Reading the interface of an antibody designed against thioredoxin

The starting design was an antibody Fv set against thioredoxin from Actinomycetota, a small redox protein. Every structure here, and every effect on binding, came from a computer model's assessment of the interface rather than from measurement.

Target sequence: MIELDAGTFEAAISDGPLLVDFWAPWCRPCKALEPILAELEATVPVAKLNVDDHPGLAARFDVLSIPTVTLFANGEPVSSLLGIRPKAHFTDWLTEVLPAAQVDADS

Starting design: VH: QVQLVQSGAEVKKPGASVKVSCKASGYTATRLFDHWVRQAPGQGLEWMGEINHPNDTRNYNEKFNTRVTMTRDTSTSTVYMELSSLRSEDTAVYYCVLIDGDEDEDEDDYWGQGTTVTVSS VL: DIQLTQSPSFLSASVGDRVTITCSASTSDLDLEWYQQKPGKAPKLLIYTADFLASGVPSRFSGSGSGTEFTLTISSLQPEDFATYYCHQRLLRPRTFGQGTKLEIK

Heavy and light chain residues carry the prefixes H: and L:, and unprefixed residues belong to the target. Numbering runs sequentially along each chain rather than following an antibody scheme.

The Fv straddled the target's W26 loop and the helix after it. H:F33 and H:I99 lay against W26, H:D109 and L:E33 formed salt bridges with R28, and H:E107 paired with K31. Heavy CDR2 reached D52, while the light chain covered P29, L64, S65 and the stretch from L82 to R85. Each mutant was built on, and compared with, the best design so far, called the incumbent.

The first mutant was L:L30Y + L:T49V. In light CDR1, L:L30 had no steady target contact, while L:T49 in CDR2 touched P29 and I84. Predicted binding was greatly improved, and this mutant became the incumbent. The tyrosine lay along I84, R85 and P86 and met H89 with a hydrogen bond, although L:D29 lost its salt bridge to R85. The valine kept threonine's contacts and added R28 and A32. Both plausibly buried more nonpolar surface, but this comparison could not divide the credit.

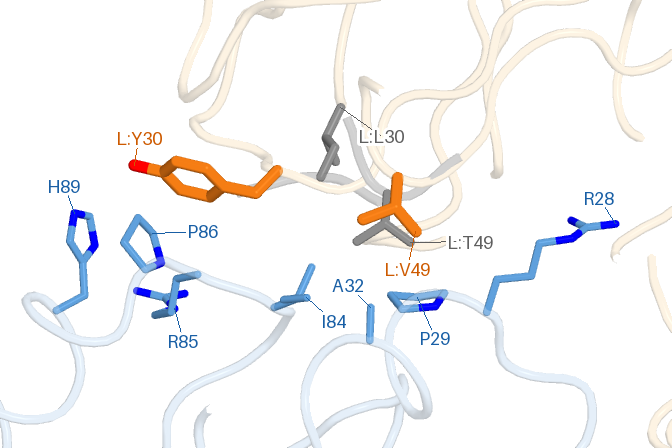
L:L30Y + L:T49V near R28, P29, A32 and I84 to H89, with old side chains gray, new ones orange and target residues blue. Here and below, any dashes link polar atoms that lie close in one sampled model; the text counts only contacts that most of the models share.

H:R31I replaced a heavy CDR1 arginine that touched P25 and formed a salt bridge with D53. The mutant was expected to be a much weaker binder. Isoleucine made no lasting contact, probably because it was short and had no polar group to offer the aspartate.

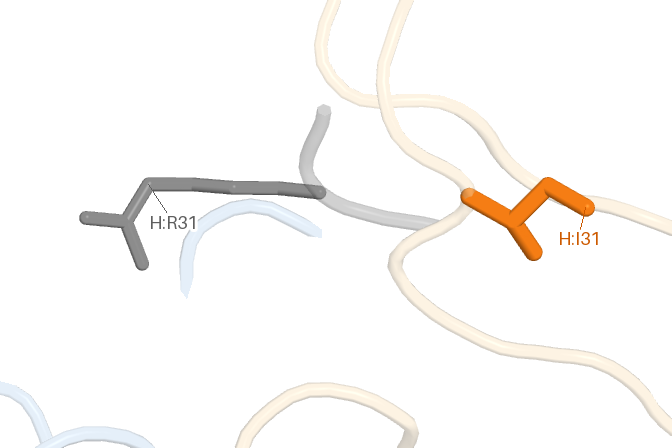
H:R31I, with the old binder laid onto the new pose and no target residue close enough to draw.

In heavy CDR3, H:E107L removed the glutamate paired with K31. Predicted binding was essentially unchanged, and the incumbent stayed. Leucine rested against W26, R28 and K31, and its backbone hydrogen-bonded to R28. The added packing may have offset the lost charge pair.

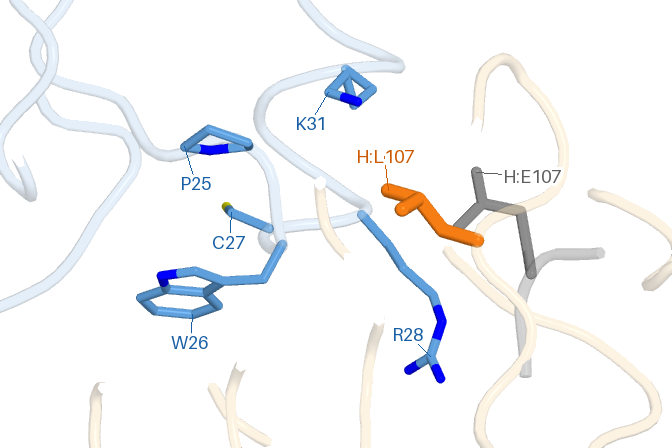
H:E107L beside P25, W26, C27, R28 and K31.

L:Y48E altered a framework tyrosine that lay against R28. It was predicted to destabilize the complex severely, and the model could not place the antibody reliably. An acid beside an arginine sounds attractive, but R28 already had acidic partners, and the ring's flat surface may have mattered more.

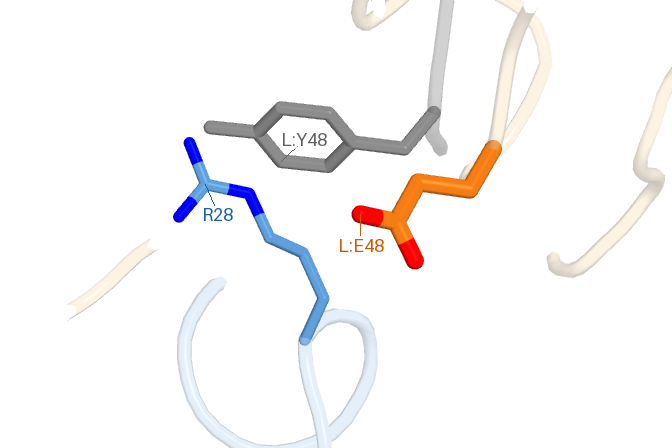
L:Y48E next to R28.

H:R31Y returned to the arginine contacting P25 and D53. This time predicted binding was stronger, and the mutant took over as incumbent. Tyrosine touched P25, D52 and D53 and hydrogen-bonded to D53, while the backbone of H:E103 gained a hydrogen bond to K31. The ring apparently added packing while its hydroxyl preserved a polar link to the aspartate.

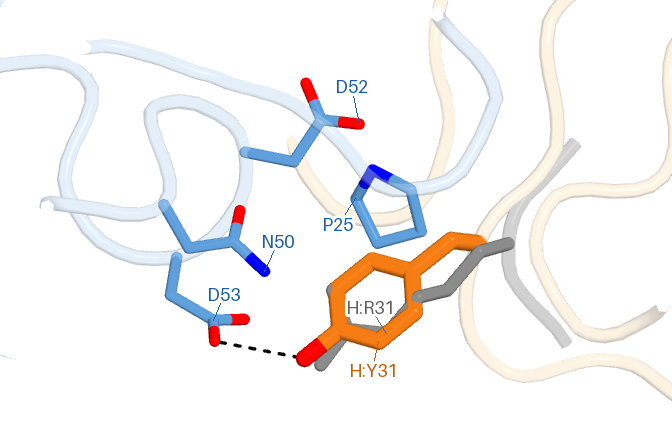
H:R31Y among P25, N50, D52 and D53.

In light CDR3, L:L92S + L:R93L changed a leucine that grazed S65 and L82 and an arginine that hydrogen-bonded to the L64 backbone. Predicted binding was reduced. Neither new residue held a contact, and H:N55 lost a hydrogen bond to the D52 backbone, though L:F52 gained contact with A32. Losing the arginine's bond was a plausible cost, but the changes were not tested separately.

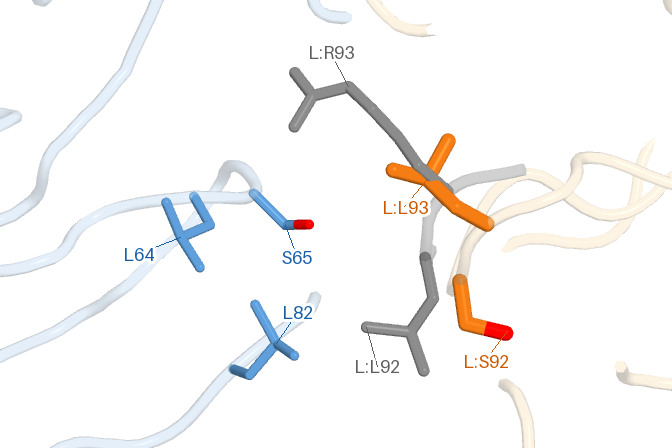
L:L92S + L:R93L near L64, S65 and L82.

H:I99R swapped out the heavy CDR3 isoleucine resting on W26. Predicted binding was far weaker, with no dependable placement of the antibody. A long, charged side chain probably suited neither the snug site against the tryptophan nor the nearby positive charge of R28.

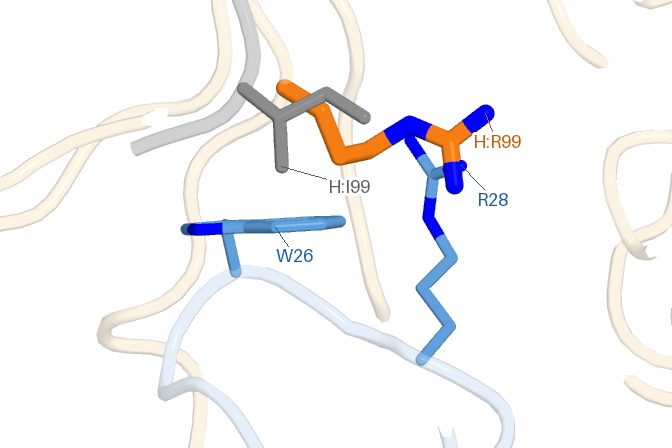
H:I99R laid onto the incumbent's pose, with W26 and R28.

In the same loop, H:G101T added a side chain where glycine had only brushed P25, W26 and K31. The change was predicted to destabilize the complex greatly, and the binding geometry became uncertain. Threonine may have lacked room, or the loop may have needed backbone angles that glycine adopts most easily.

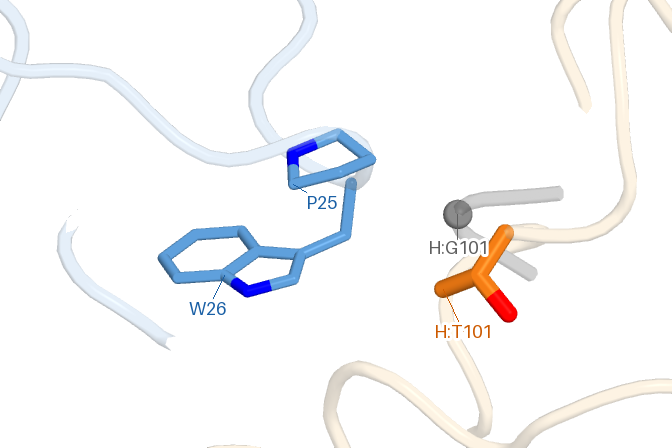
H:G101T laid onto the incumbent's pose, beside P25 and W26.

L:V49T restored the original threonine in place of the valine touching R28, P29, A32 and I84. A much weaker binder was expected. Threonine retained only P29 and I84. The two residues are similar in shape, differing by a hydroxyl in place of a methyl, so this patch seemed to prefer a nonpolar side chain. The reversal also showed that valine contributed in its own right.

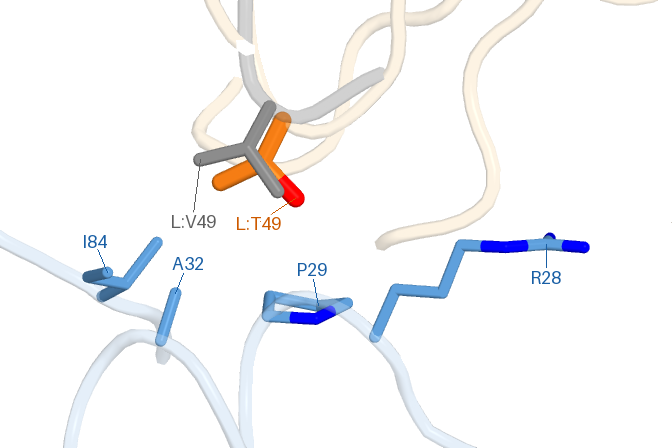
L:V49T facing R28, P29, A32 and I84.

L:Y30W enlarged the ring that lay along I84, R85, P86 and H89. It left predicted binding about the same, so tyrosine was kept. Tryptophan covered the same residues, suggesting that either broad aromatic face could serve.

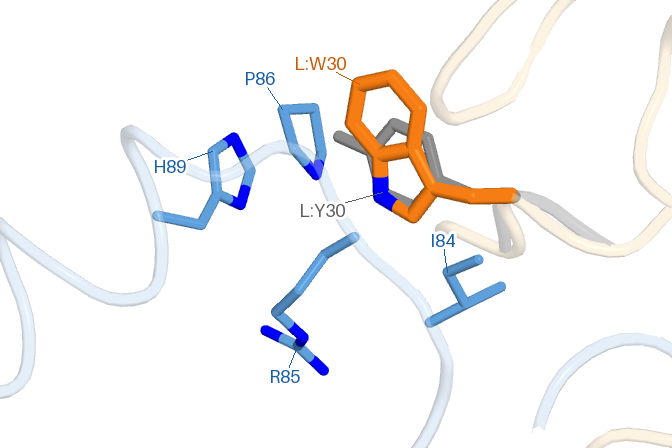
L:Y30W against I84, R85, P86 and H89.

H:Y31F removed just the hydroxyl from the tyrosine that touched P25 and D52 and hydrogen-bonded to D53. Predicted binding was sharply reduced. Phenylalanine kept no steady contact with the target. Arginine and tyrosine can both donate a hydrogen bond to D53, whereas isoleucine and phenylalanine cannot, so that bond likely anchored the position.

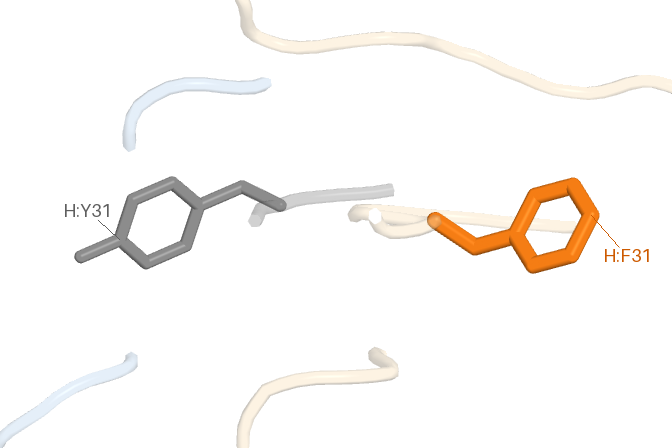
H:Y31F, with the old binder laid onto the new pose and no target residue within drawing range.

L:Y48R + L:R90Y replaced the tyrosine against R28 and a light CDR3 arginine with no regular target contact. Predicted binding was much weaker. L:R48 still touched R28 and L:Y90 reached P29, but H:N52 lost its hydrogen bond to D52. Placing like charges together at R28 may have been costly, though either change could have been responsible.

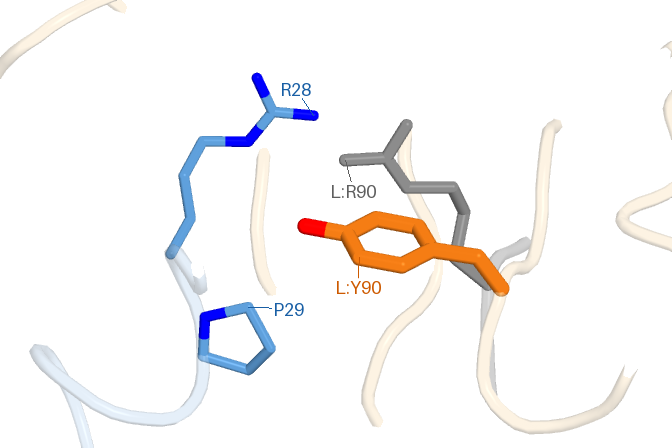
L:R90Y near R28 and P29.

H:N52Y + L:Y30F changed a heavy CDR2 asparagine that touched W26 and hydrogen-bonded to D52, along with the tyrosine spanning I84 to H89. The pair was predicted to destabilize the complex severely, and no trustworthy arrangement emerged. Since the light chain position had tolerated tryptophan, crowding by the new heavy chain tyrosine seemed the likelier cause, but neither change was isolated.

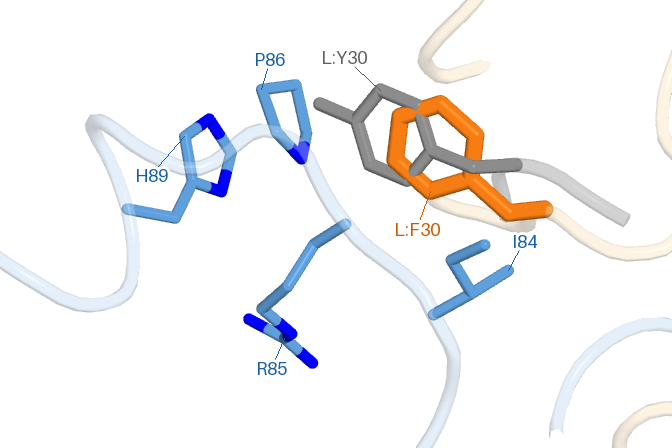
L:Y30F laid onto the incumbent's pose, with I84, R85, P86 and H89.

H:F33I + L:Y48W altered the rings lying against W26 and R28, respectively. This mutant was expected to bind far more weakly. Both replacements kept those partners, and the H:E103 backbone bond to K31 disappeared. The contacts alone did not explain so large a drop, although poorer shape matching at either site was possible.

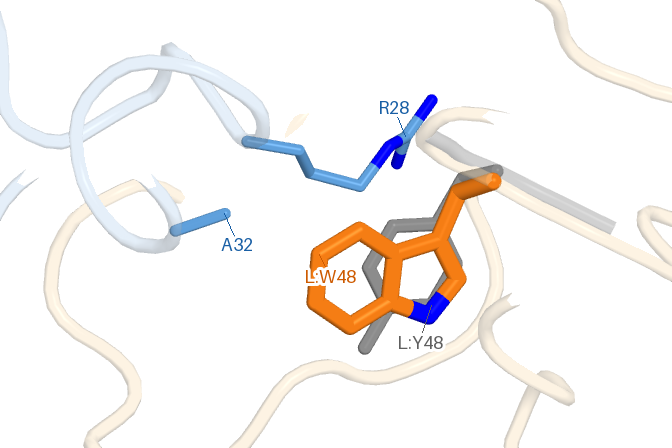
L:Y48W beside R28 and A32.

L:Y30K put lysine in place of the ring covering I84, R85, P86 and H89. Predicted binding was greatly reduced. Lysine touched only I84, and both H:E103 and H:E107 lost their bonds to K31. A flexible chain probably could not replace the aromatic face, and its positive charge may have been unwelcome near R85.

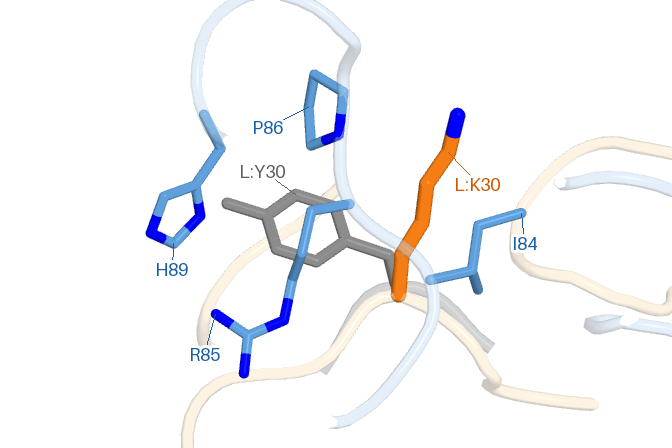
L:Y30K with I84, R85, P86 and H89.

L:A50T changed a light CDR2 alanine that had no consistent contact with the target. Predicted binding was improved, making this mutant the incumbent. Threonine made no steady contact either, so the contacts did not account for the gain. It may have helped position the neighboring L:V49.

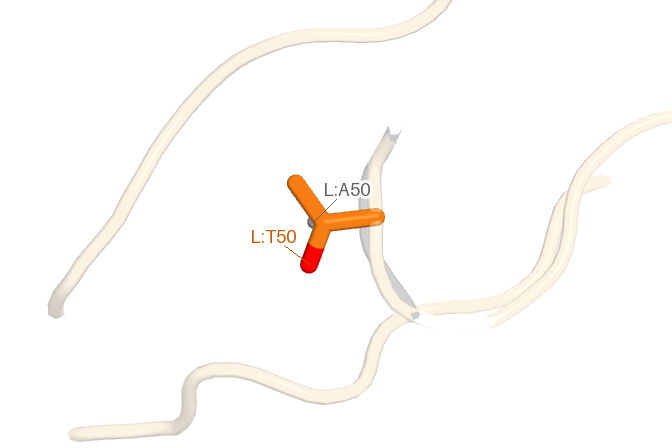
L:A50T, with no target residue near enough to be drawn.

That design was the best overall. It carried H:R31Y + L:L30Y + L:T49V + L:A50T, had a confidently modelled interface, and was expected to be a far stronger binder than the start.

Final design: VH: QVQLVQSGAEVKKPGASVKVSCKASGYTATYLFDHWVRQAPGQGLEWMGEINHPNDTRNYNEKFNTRVTMTRDTSTSTVYMELSSLRSEDTAVYYCVLIDGDEDEDEDDYWGQGTTVTVSS VL: DIQLTQSPSFLSASVGDRVTITCSASTSDYDLEWYQQKPGKAPKLLIYVTDFLASGVPSRFSGSGSGTEFTLTISSLQPEDFATYYCHQRLLRPRTFGQGTKLEIK

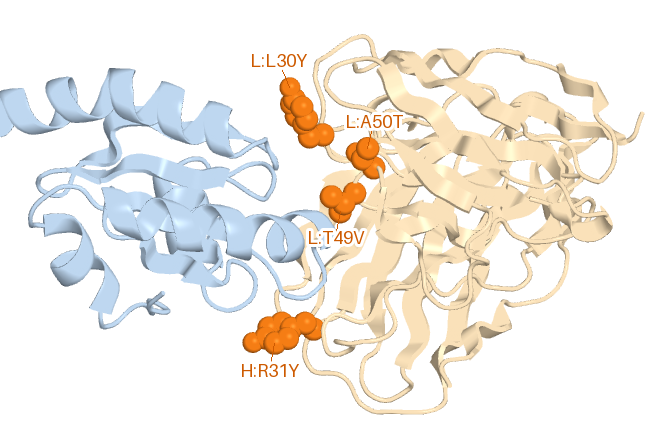
The final complex, with the target pale blue, the binder pale orange and side chains that differ from the start as orange spheres.

Against this target, the predictions favored a broad aromatic at L:30, tyrosine or tryptophan, over I84 to H89, and nonpolar valine at L:49 against P29 and A32. At H:31 they favored a long hydrogen-bond donor for D53, with tyrosine ahead of arginine. The best design held W26 with hydrophobic H:F33 and H:I99, and surrounded R28 with the ring of L:Y48 and the acids L:E33 and H:D109. It also kept hydrogen bonds from H:N55 to D52 and from light CDR3 to L64 and S65. Threonine was preferred to alanine at L:50 for unclear reasons, while H:107 accepted glutamate or leucine. The predictions argued against charge at H:99 or L:48, lysine at L:30, threonine at L:49 or H:101, and a purely nonpolar side chain at H:31.